# A minibinder against a Clostridium DUF1292 protein

The target is a DUF1292 domain-containing protein from Clostridium, and the sequence used may be just one domain of it.

Target sequence: MNHSEFITVYNDAGKKVELELIDVVKLGSDEYVIAGPKDSNEAYAYKAVKRSASEVEYMSIGAGAEFNRVLEKFNSQDH

Starting binder, 70 residues: QNYELYTIRKIRLAKKGGFYYLFIEAENEEGNEAGVIVRIPAKSESEAKRFMDYYRAADRARFPSAKRQQ

Predicted starting complex, target first:
């Protein structure tokens, strides 16, 4: 499918920001997304947290071990 | 999207799917950490290393404020 998907995250000011979805990374039962601004070479990792049957929140994971595990999986995936 | 100044703590070069990437870990003055993936428009490893050197020489970069969730 040749479409851009966007996700909505909340920044630290509580405002909604739409980011272009770049990839999905699954680590066991956890799901992460790589997403960044549409006109940027930069992207960030977010953990998908299911809040209800139909609601998912995307939470920043910062850096460190979790980020590095996501990176290793991202780097190993064929797309 | 609010941007803050981060000090770069770690940077790694990777190649995936015909593209070069920088994997950056950075920290702001409050100690909040950001992980950043940068797809760089490099066509060779030597060109990619020049992009990496740019980030290292800057030592700091502006990245979006990360919402800390624990």
């Amino acid at each position: 499918m040749n479409h851009s998907e966007f996700i909505t995250v909340y920044n630290d000011a509580g405002k909604k920001v739409e980011l272009e979805l770049i990839d999905v990374v699954k680590l066991g039962s956890d799901e992460y997304v790589i997403a960044g601004p549409k006109d940027s070479n930069e992207a960030y990792a977010y953990k998908a947290v299911k809040r209800s049957a139909s609601e998912v929140e995307y939470m920043s994971i910062g850096a460190g071990a979790e980020f590095n595990r996501v990176l290793e999986k991202f780097n190993s995936q064929d797309h | 999207q609010n941007y803050e100044l981060y000090t770069i703590r770690k940077i790694r070069l990777a190649k995936k799917g015909g593209f070069y990437y920088l994997f950056i870990e950075a920290e702001n003055e409050e100690g909040n950490e950001a992980g950043v993936i940068v797809r760089i428009p490099a066509k060779s490893e030597s060109e990619a290393k020049r992009f990496m050197d740019y980030y290292r020489a800057a030592d700091r970069a502006r990245f979006p404020s990360a919402k800390r969730q624990q």

The site combines a target strand, E42 to Y46, with a helix bearing F67, L71 and F74. The binder's third strand pairs with the target backbone at N41 and A43, while its first two strands face the helix.

All structures and outcomes here are computed predictions rather than measurements. Each design makes one replacement in the template, meaning the best design so far.

## The sheet and its adjoining loop

The first design is F23->W, on the binder's second strand, where the phenylalanine rests against target L71 and F74. Following this replacement, predicted binding is enhanced, and W23 joins the template. The tryptophan keeps both partners and adds target I34, F67 and V70, so the larger ring probably fills this hydrophobic patch more completely. Binder R12 and A14 also settle against the helix, although I37 loses target L71 and V38 eases away from target N41.

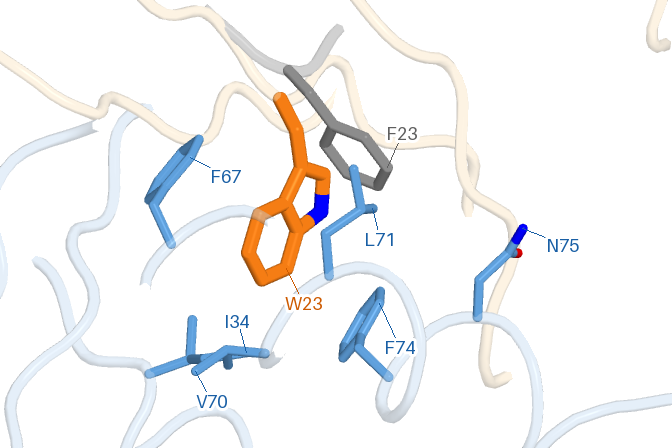
F23->W among target I34, F67, V70, L71 and F74, with the old side chain gray, the new one orange and target residues blue. Each close-up shows one of several predicted models, with close polar atoms joined by dashes; the description keeps to bonds found in a majority of the models.

F63->M replaces a fourth-strand ring that lies against target E42. We'd expect this variant to bind more weakly than the template. The methionine finds no lasting partner, perhaps because a flexible chain covers the glutamate's aliphatic stem less well than a flat ring.

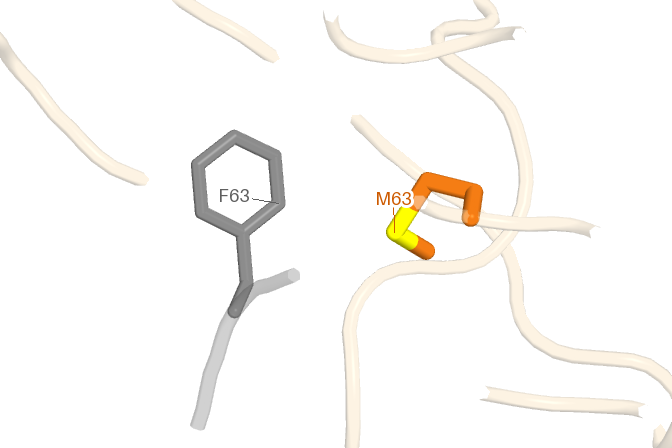
F63->M, with the old binder laid onto the new pose.

V38->N alters a third-strand valine that only grazes target N41 and E42. The computed verdict is strongly detrimental. The variant has no reliable placement on the target, so its contacts can't be read. Asparagine is polar and a poorer strand former, and may unsettle the pairing strand.

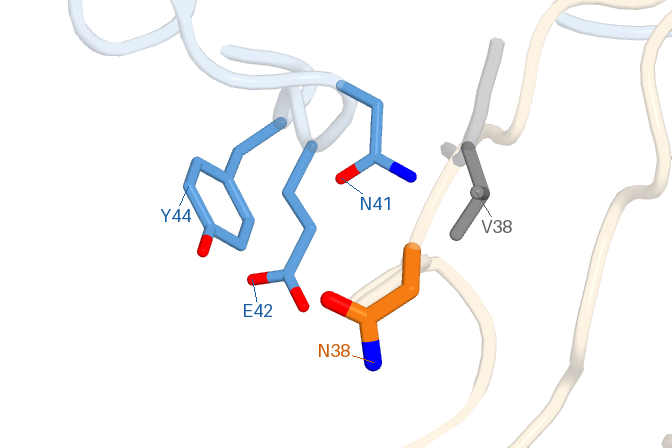
V38->N laid onto the earlier design's pose, beside target N41, E42 and Y44.

P64->R changes a loop proline that leans on target Y44. Predicted binding is essentially unaltered, and the template keeps proline. The arginine hydrogen-bonds to target S40 and, through its backbone, to E42, while the binder's tail picks up target D12, Y44 and S60. These gains may merely offset the lost proline packing.

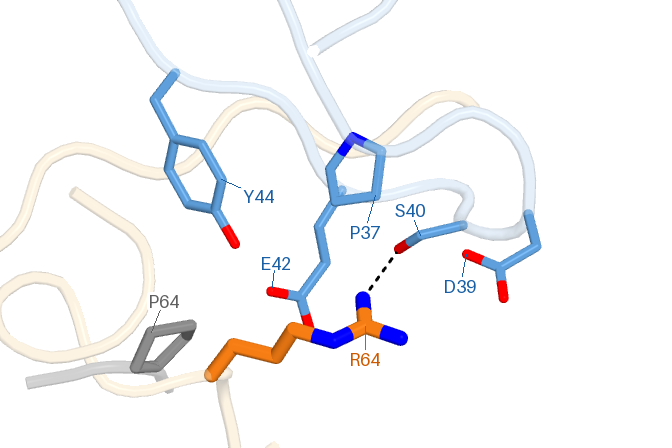
P64->R near target S40, E42 and Y44.

## The strands facing the target helix

R12->D reverses the charge of a first-strand residue that hydrogen-bonds to target N68 and touches L71. We'd expect weaker binding than the template's. The aspartate still meets L71, and binder K10 takes over the bond to N68. A likely cost is the negative charge now sitting near target E72.

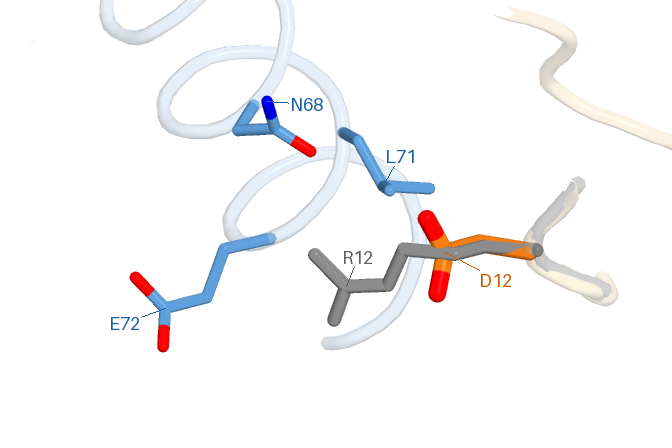
R12->D beside target N68, L71 and E72.

E25->K reverses a charge on the second strand, where the glutamate contacts target A63 and F67 and hydrogen-bonds to N68 and the G64 backbone. The prediction comes out detrimental. Lysine keeps most of these contacts but bonds to the backbone of A63 instead of G64, and binder R12 loses its bond to N68. A carboxylate can accept a backbone amide's hydrogen bond, which lysine's side chain cannot, and that may be what matters here.

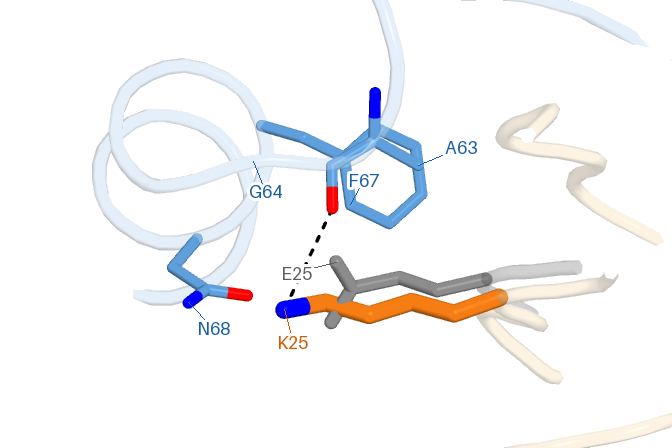
E25->K with target A63, G64, F67 and N68.

I24->A trims a second-strand residue that just brushes target F67. After this replacement, modelled binding is reduced. Alanine brushes F67 too, so the contacts don't explain the loss; the isoleucine may support the binder's own fold.

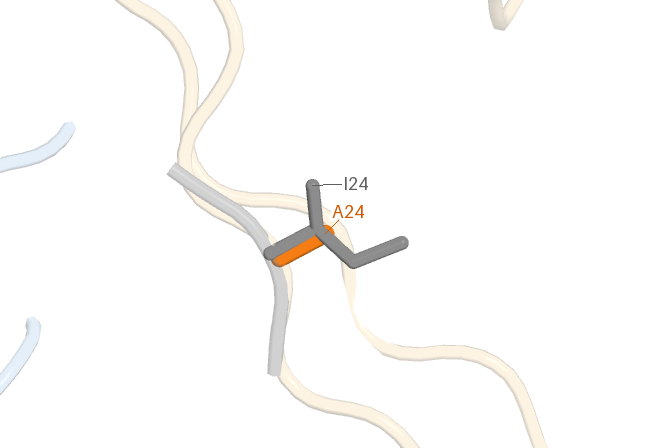
I24->A, with no target residue close enough to draw.

R12->K puts lysine in place of the arginine that meets target N68 and L71. Binding should be on par with the template's, by prediction, and arginine stays. Lysine reproduces both interactions. Taken with the aspartate result, this suggests that either long, positive side chain will serve.

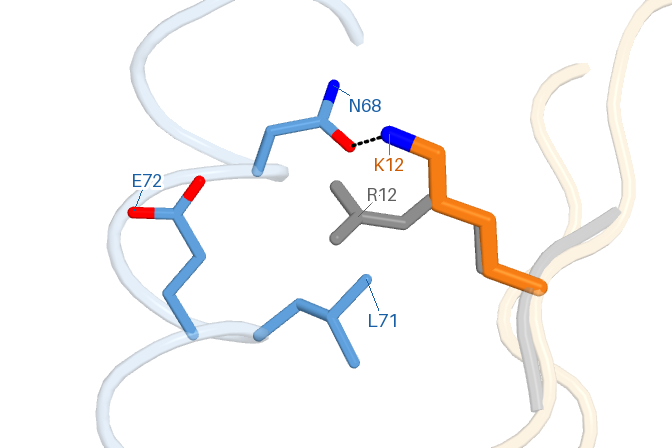
R12->K beside target N68, L71 and E72.

## The rim of the interface

Q69->N shortens a residue in the binder's second helix that touches target S60 in the template. The computed verdict is inconsequential, so glutamine stays. Asparagine holds no persistent contact, which suggests that touching S60 contributes little.

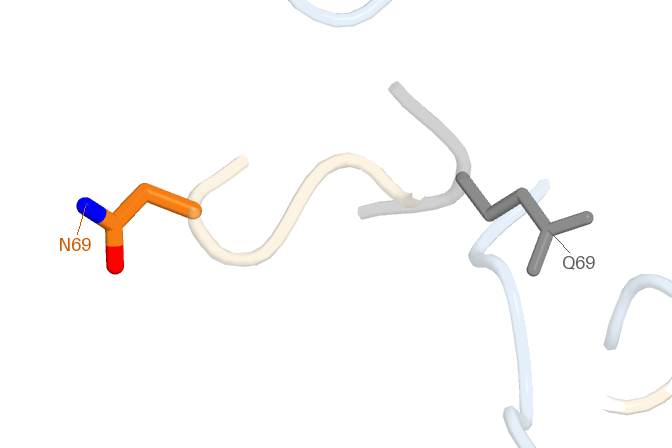
Q69->N, with the old binder laid onto the new pose.

K15->R changes a first-strand residue whose backbone hydrogen-bonds to target N75. Predicted binding is about the same, and the replacement isn't kept. The bond persists, as seems reasonable for an interaction that doesn't use the binder's side chain.

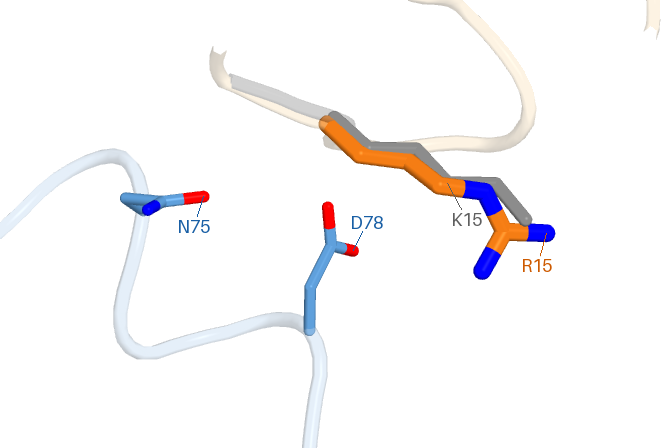
K15->R near target N75 and D78.

## The middle of the second strand

I24->V removes one carbon from the isoleucine that skims target F67. We'd expect much weaker binding than the template's. Valine makes the same marginal contact, so again the interface offers no explanation. Both smaller residues do worse, but size alone can't say why the milder trim costs more.

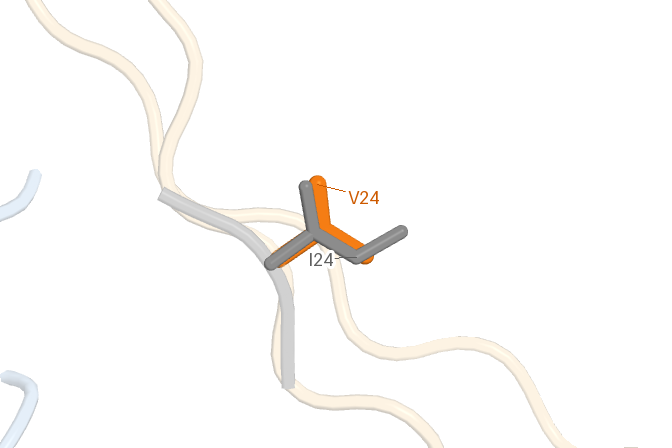
I24->V, with no target residue close enough to draw.

W23->V takes away the ring spanning target I34, F67, V70, L71 and F74. The predicted effect is severely detrimental. Valine reaches only F67 and L71, and the binder shifts, losing first-strand packing against target L71, F74 and D23. New hydrogen bonds to the target backbone at F74 and G62 apparently can't make up for the poorly filled patch.

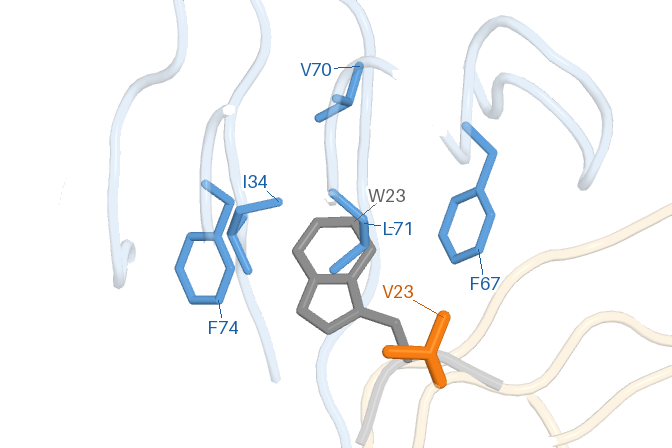
W23->V among target I34, F67, V70, L71 and F74.

## The binder's second helix and the loops

Q69->L puts a hydrophobic residue where glutamine touches target S60. With this replacement, predicted binding is enhanced, and L69 joins W23 in the template. The leucine nestles against target V17, P37 and Y44, and its backbone hydrogen-bonds to Y46. Binder A66 now engages target Y44 and binder R68 pairs with the backbone of target D12, though R12 gives up its bond to target N68. Leucine probably anchors the helix on a nonpolar patch that neither glutamine nor asparagine exploits.

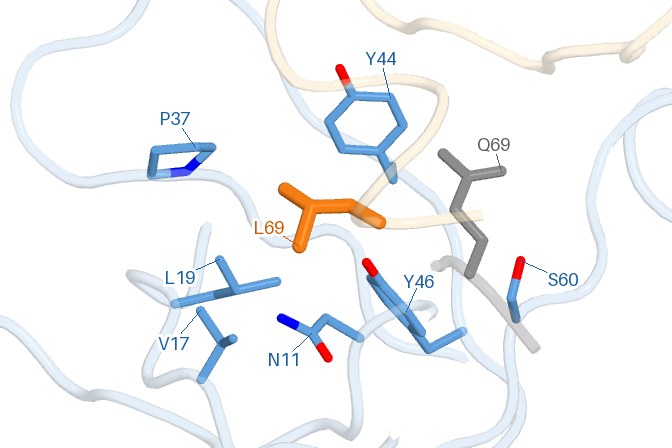
Q69->L with target V17, P37, Y44, Y46 and S60.

S65->P changes a second-helix serine in glancing contact with target P37, E42 and Y44. We'd expect far weaker binding than the template's. Proline makes no stable contact, binder A66 loses its packing and hydrogen bond with target Y44, and binder K16 leaves target Q77. Proline's constrained ring and missing amide hydrogen may distort the backbone that presents A66.

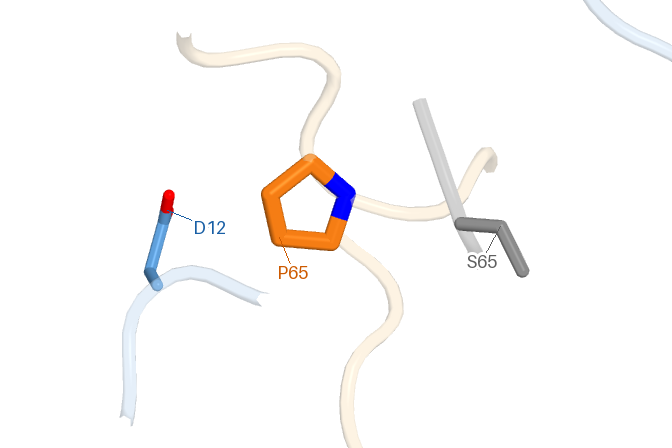
S65->P near target D12, with the old binder laid onto the new pose.

G17->R adds a side chain to a loop glycine whose backbone hydrogen-bonds to target D78. The modelled effect is inconsequential, and glycine stays. Arginine instead forms a salt bridge with target D23 and a hydrogen bond to the I22 backbone. Such peripheral polar contacts compete with water and may only repay the lost bond.

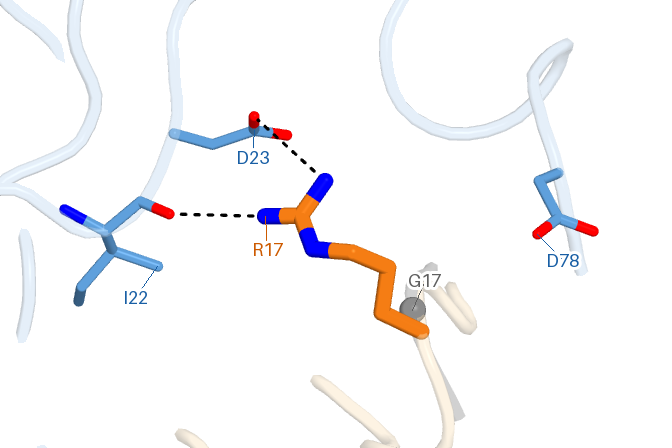
G17->R with target I22, D23 and D78.

Q70->Y replaces the binder's terminal residue, which lies against target Y44. Following this change, predicted binding is reduced. The tyrosine sits against target S60 instead, while binder A66 and R68 lose their holds on target Y44 and D12, respectively. Accommodating the ring seems to draw the helix out of position.

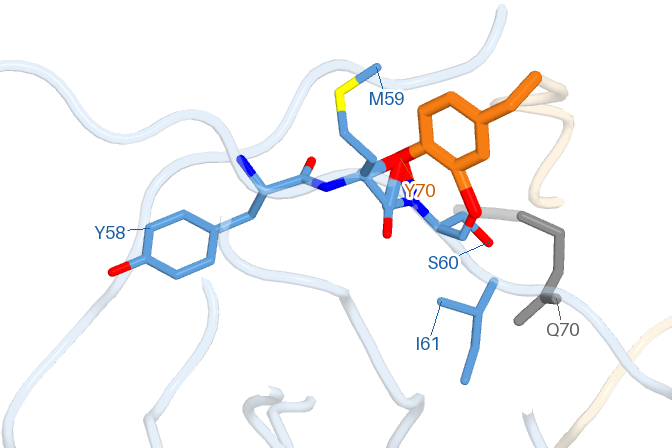
Q70->Y near target Y58, M59, S60 and I61, with the old binder laid onto the new pose.

## The whole interface

The best design is F23->W/Q69->L. It is predicted to bind far better than the starting design, and its interface is modelled with confidence.

Final sequence: QNYELYTIRKIRLAKKGGFYYLWIEAENEEGNEAGVIVRIPAKSESEAKRFMDYYRAADRARFPSAKRLQ

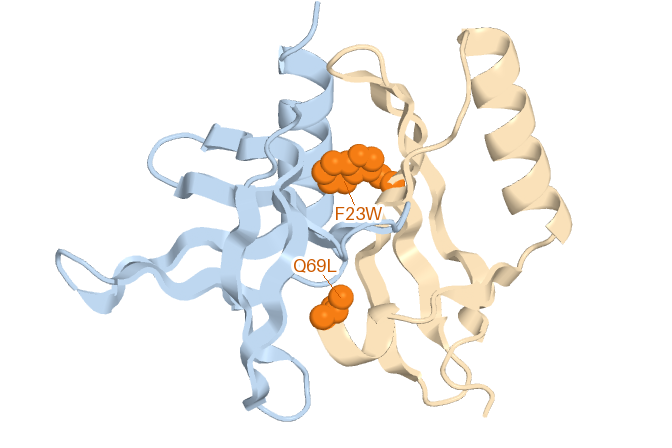
The final complex, with the target pale blue, the binder pale orange and the side chains of binder W23 and L69 as orange spheres.

The predictions favor two hydrophobic anchors: a large aromatic at binder position 23, covering target I34, F67, V70, L71 and F74, and leucine at 69, against target V17, P37 and Y44. Between them, binder I37 and R39 pair with the target backbone. Among the residues tried, the preferred supports are glutamate at 25, arginine or lysine at 12, and phenylalanine at 63.

They also favor keeping binder I24, V38 and S65, little as these touch the target. The replacements to avoid are smaller side chains at 23 or 24, charge reversals at 12 or 25, asparagine at 38, methionine at 63, proline at 65 and tyrosine at 70. New polar contacts from arginine at 17 or 64 bring no clear predicted gain; the gains come from covering the target's nonpolar patches.